The binder, an antibody Fv, covers a patch of the bacterial ribonuclease VapC made of the end of one helix, the loop that follows it, and a neighbouring turn near the C-terminus. The patch mixes leucine and proline surfaces with charged side chains and exposed backbone.

Target sequence: MGLMLNTNVFIHSERSKSQIDFSPWEEYGDVYISAVTVSELLVGVHYADNESRRARRSAFVESILSKVPVLDFNTEVARVHAGLFASLSRQGMMIGAHDLIISATALVHNCAVLTENKNEFERVPGLETILFIKT

Starting Fv: VH: EVKLVESEGGLVQPGSSMKFSCTASGFSLSEFAMAWVRQVPGKGLEWVANINQDGSIKDYLDSLKSRFIISRDNAKNILYLQMSSLKSEDTATYYCARYHKQGTFKYWGQGTTLTVSS VL: DIVMTQSQKFMSTSVGDRVSVTCKASQNTLKWLAWYQQKPGQSPKALIYSANKRFSGVPDRFTGSGSGTDFTLTINNVQSEDLAYFCQQSYGDGDTFGGGTKLEIK

HC and LC mark the binder's heavy and light chains, numbered sequentially rather than by an antibody scheme; residues without a chain label belong to the target. All structures and outcomes here come from computer modelling, and none is a laboratory measurement.

At the start, loops from both chains surround the helix end at R90 and Q91, where LC D95 forms a salt bridge with R90. Each mutant makes one replacement in the running best and is compared with it.

## Mutant 1: HC 103

What happens when HC G103→F puts a ring into CDR-H3?

Prediction: The replacement is strongly damaging. The glycine backbone hydrogen-bonds to Q91, whereas with phenylalanine the model cannot place the binder reliably. There is probably no room for a ring so close to the target, or the loop needs a shape that glycine adopts more easily.

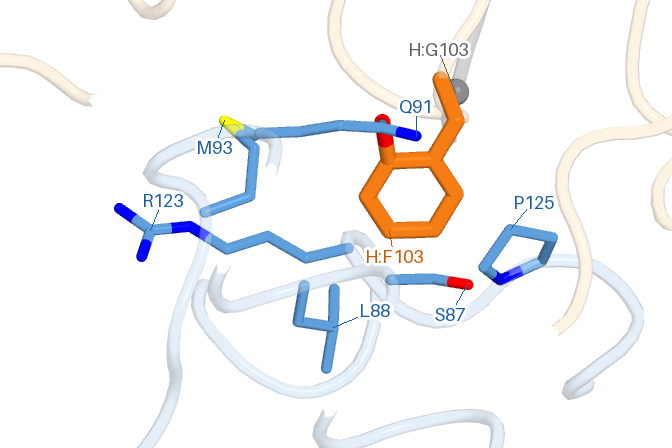
HC G103→F near Q91, M93 and P125, with the old residue gray, the new one orange and target residues blue. In every panel, a dashed line is a polar contact in that particular model; the text counts only contacts that most of the models share.

## Mutant 2: HC 99

How does HC Y99→H, also in CDR-H3, affect the complex?

Prediction: Binding is much weaker in the model. Tyrosine rests against Q91, but the histidine mutant has no dependable binding geometry. The smaller, more polar ring may be a poor substitute for tyrosine's broad face. The starting design remains the running best.

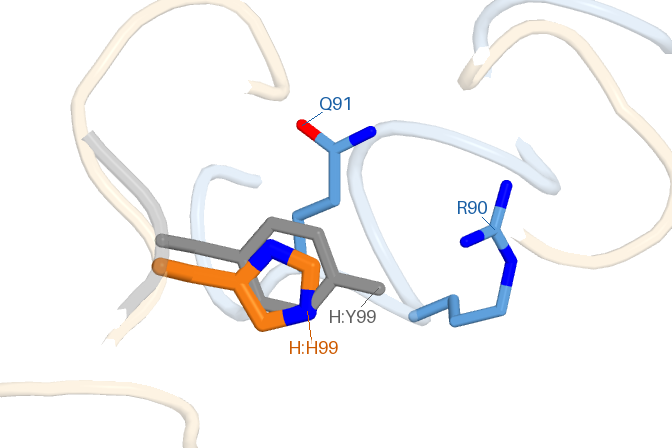
HC Y99→H with R90 and Q91.

## Mutant 3: LC 91

What follows when LC Y91→F removes a hydroxyl from CDR-L3?

Prediction: The replacement is advantageous, and the mutant becomes the running best. Tyrosine lies against G83; phenylalanine touches L84 as well, and LC G92 gains a backbone-to-backbone hydrogen bond with S87. A wholly nonpolar ring may settle a little closer to this greasy side of the helix.

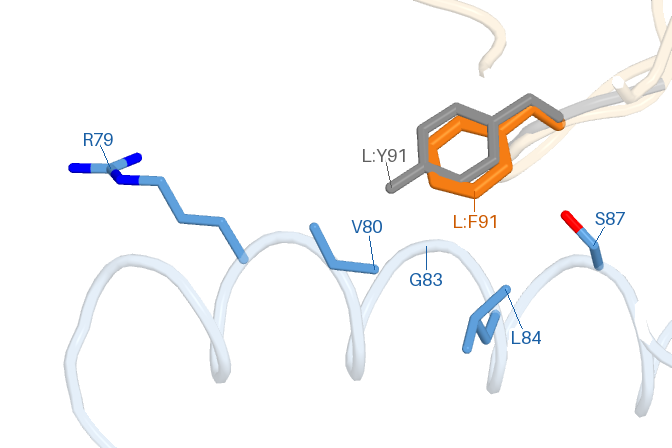
LC Y91→F beside V80, G83, L84 and S87.

## Mutant 4: HC 59

What does HC D59→Q do by exchanging an acid for a longer, neutral amide in CDR-H2?

Prediction: Modelled binding is stronger, so the replacement is carried forward. Both side chains touch R90, but the neighbours now engage it more fully: HC N50 and the backbone of LC G94 gain hydrogen bonds to it, and HC I57 comes into contact. The aspartate makes no salt bridge, so giving up its charge may cost little while letting the arginine settle among other partners.

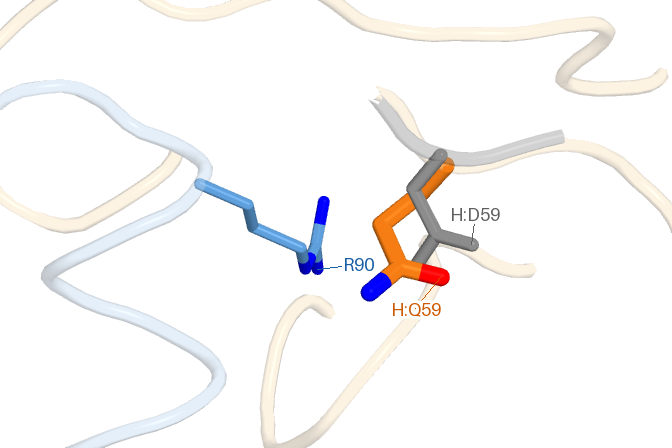
HC D59→Q next to R90.

## Mutant 5: HC 57

How does HC I57→E, an acid near that same arginine, fare?

Prediction: The mutant is less likely to bind, by the model. Isoleucine in CDR-H2 leans against S89 and R90. Glutamate hydrogen-bonds to S89 but leaves R90, which also loses hydrogen bonds from HC N50 and HC Y99. The isoleucine seems to brace the arginine where its partners can reach it.

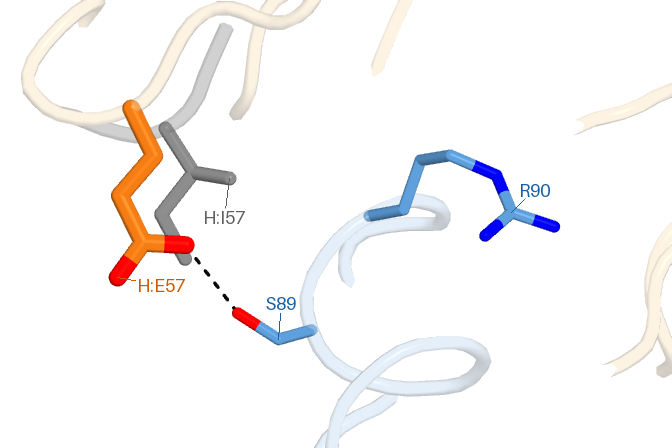
HC I57→E with S89 and R90.

## Mutant 6: LC 32

What is the effect of LC W32→F, a smaller aromatic in CDR-L1?

Prediction: The replacement is tolerated, with no clear gain, so tryptophan stays. It spans L84, S87, L88 and P125, linking the helix to the neighbouring turn. Phenylalanine misses L88 but reaches the rest, which appears to be enough.

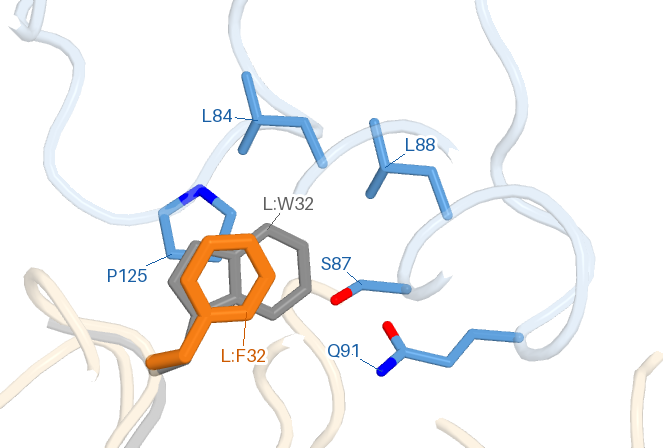
LC W32→F among L84, S87, L88 and P125.

## Mutant 7: LC 50

What happens when LC S50→R brings a long, charged side chain to CDR-L2?

Prediction: The replacement greatly destabilizes the modelled complex. Serine and arginine both touch P125, so the contacts do not explain the drop. Arginine gains no salt bridge with nearby E122, and its bulk or unpaired charge may be the cost.

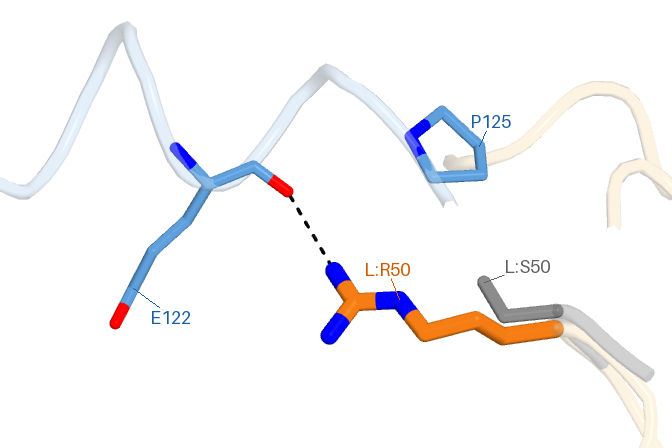
LC S50→R near E122 and P125.

## Mutant 8: HC 102

How does the interface respond to HC Q102→H in CDR-H3?

Prediction: The replacement stabilizes the modelled complex and joins the running best. Histidine keeps glutamine's hydrogen bond to the E122 backbone and its contact with P125, and also reaches R123. LC K31 now meets P125 too. A flat ring that can still donate a hydrogen bond plausibly covers this turn better than a flexible amide.

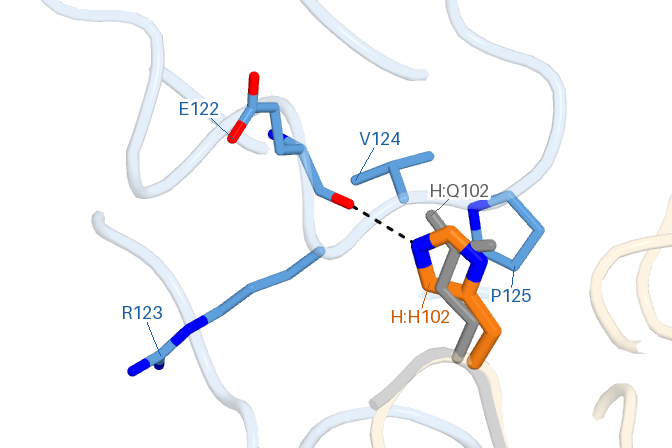
HC Q102→H beside E122, R123, V124 and P125.

## Mutant 9: LC 32

With HC H102 in place, what does LC W32→F do?

Prediction: It is again tolerated without improving the design, and tryptophan is kept. This time phenylalanine reaches L88 along with L84, S87 and P125. LC S50 gains a hydrogen bond to the G126 backbone, while LC S90 loses its backbone bond to S87 and LC F91 slips off L84. These shifts appear to cancel.

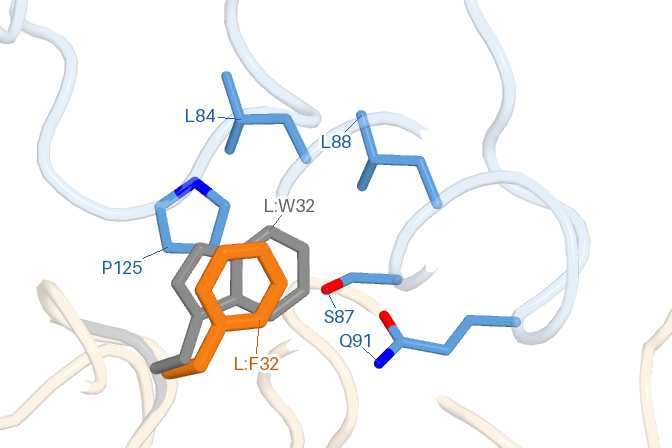
LC W32→F in the updated design, with L84, S87, L88 and P125.

## Mutant 10: HC 106

What comes of reversing a charge in CDR-H3 with HC K106→D?

Prediction: Modelled binding is essentially unchanged, and lysine stays. Neither side chain makes a lasting contact with the target, which is probably why the charge matters so little.

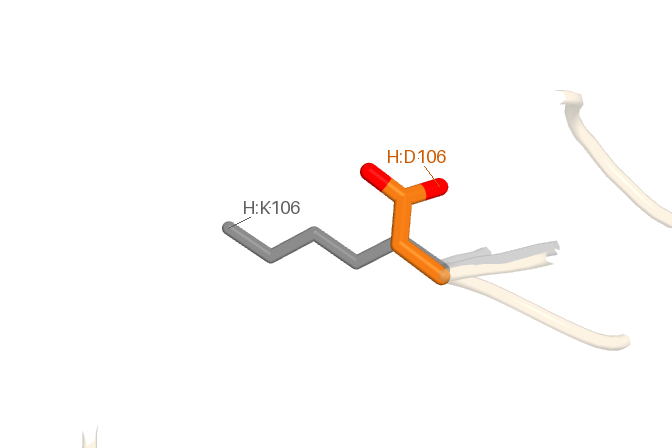
HC K106→D, with no target residue near enough to be drawn.

## Mutant 11: HC 33

How does HC A33→R in CDR-H1 turn out?

Prediction: The mutant is far less likely to bind, by the model. Alanine's methyl group sits against Q91; with arginine, no trustworthy arrangement of the complex emerges. The long side chain probably crowds the helix end, and it brings positive charge close to R90.

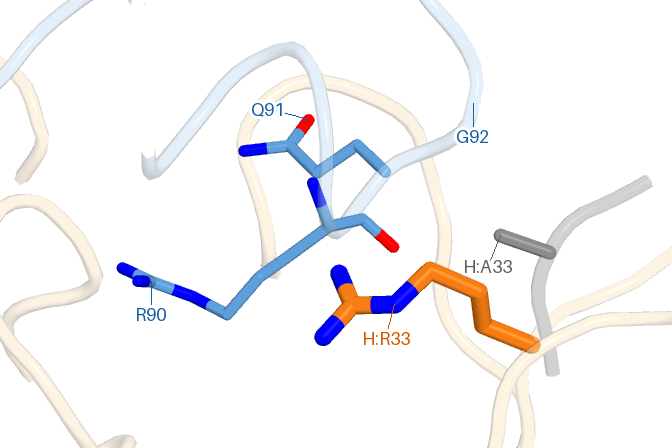
HC A33→R near R90, Q91 and G92.

## Mutant 12: HC 57

What does a positive charge do in CDR-H2, with HC I57→R?

Prediction: The replacement is severely damaging. Like glutamate, arginine trades isoleucine's close fit against S89 and R90 for a hydrogen bond to S89. HC N50 and HC Y99 again lose hydrogen bonds to R90, now including the one from HC N50 to its backbone. Since both charges do harm, the shared cause is likely the missing nonpolar brace, perhaps worsened here by repulsion from R90.

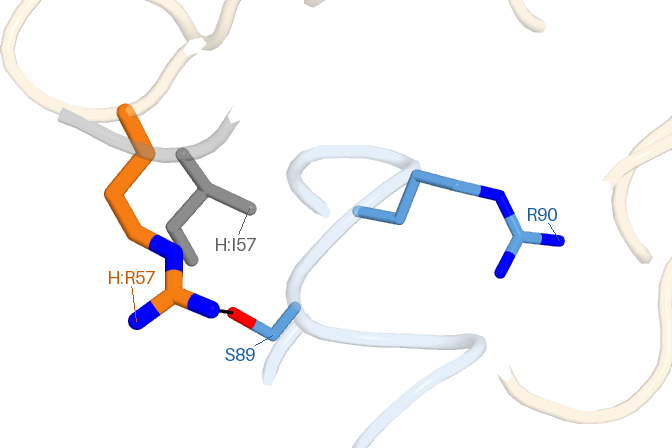
HC I57→R with S89 and R90.

## Mutant 13: LC 91

What happens when LC F91→Y restores the original hydroxyl?

Prediction: The reversal is tolerated, and phenylalanine stays in the running best. Tyrosine keeps the contact with G83 and gives up L84, at no clear cost. The earlier advantage of phenylalanine may therefore depend on the surrounding residues, which have since changed.

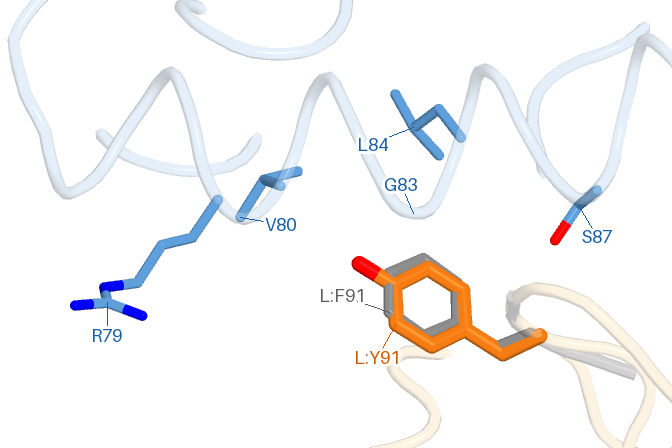
LC F91→Y beside V80, G83, L84 and S87.

## Mutant 14: LC 32

How does LC W32→I, nonpolar but not aromatic, compare?

Prediction: Modelled binding is weaker. Isoleucine touches only P125, abandoning L84, S87 and L88. LC K31 leaves P125 and G126, and LC S90 loses its bond to S87. New contacts, LC L30 with V80 and a backbone bond from LC G92 to G83, do not compensate. Since phenylalanine is tolerated, the site seems to need the reach of a flat ring.

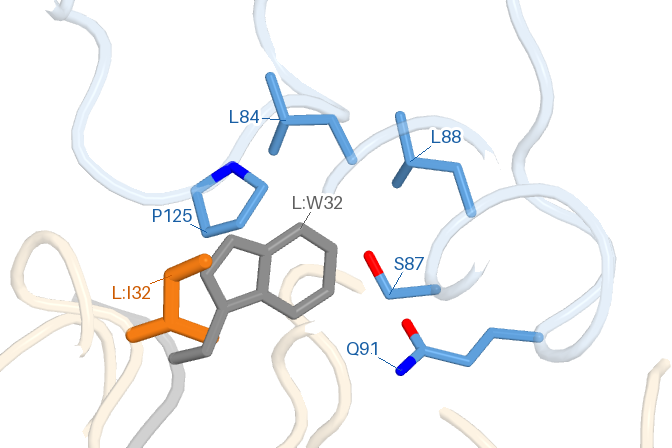
LC W32→I among L84, S87, L88 and P125.

## Mutant 15: HC 99

What results when HC Y99→G removes the side chain altogether?

Prediction: The replacement destabilizes the modelled complex and is set aside. In the running best, tyrosine hydrogen-bonds to R90 and rests against Q91; glycine holds neither. Histidine's poor showing also suggests that tyrosine's size and reach matter, though the contacts do not reveal why that ring, in an earlier design, costs more than an empty space.

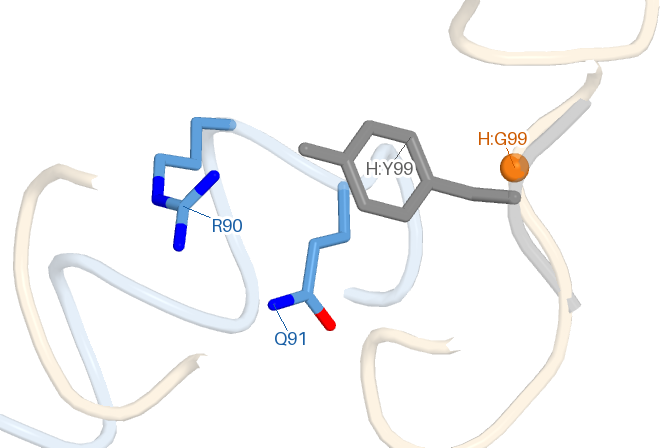
HC Y99→G with R90 and Q91.

## What the predictions favor

The best design carries LC Y91→F, HC D59→Q and HC Q102→H. It is predicted to bind far better than the start, with a confidently modelled interface.

Final Fv: VH: EVKLVESEGGLVQPGSSMKFSCTASGFSLSEFAMAWVRQVPGKGLEWVANINQDGSIKQYLDSLKSRFIISRDNAKNILYLQMSSLKSEDTATYYCARYHKHGTFKYWGQGTTLTVSS VL: DIVMTQSQKFMSTSVGDRVSVTCKASQNTLKWLAWYQQKPGQSPKALIYSANKRFSGVPDRFTGSGSGTDFTLTINNVQSEDLAYFCQQSFGDGDTFGGGTKLEIK

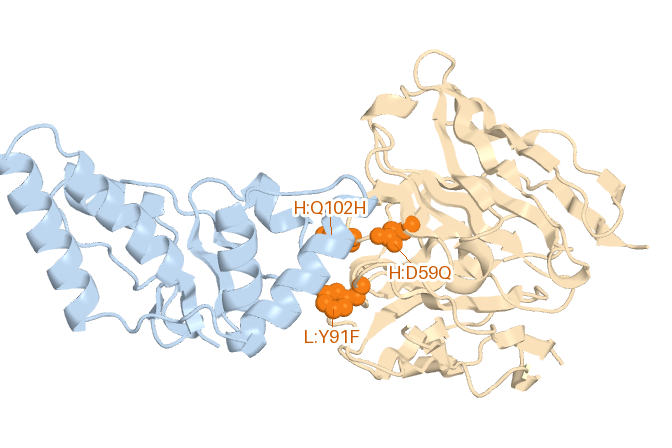
The whole final complex, with the target pale blue, the binder pale orange and the changed side chains as orange spheres.

The predictions favor a close enclosure of R90 and Q91. Around R90, that means nonpolar isoleucine at HC 57, neutral glutamine at HC 59 and tyrosine at HC 99. HC N50, LC D95 and the CDR-L3 backbone supply further polar contacts, although these are not tested directly. Beside Q91, the small HC A33 and HC G103 are preferred.

The surface from L84 to P125 calls for an aromatic ring at LC 32, either tryptophan or phenylalanine. Both phenylalanine and tyrosine serve at LC 91 in the final setting, and histidine at HC 102 suits the turn from E122 to P125.

The changes to avoid are bulk at HC 33 or HC 103, arginine at LC 50, either charge at HC 57, and loss of the tyrosine at HC 99 or the ring at LC 32.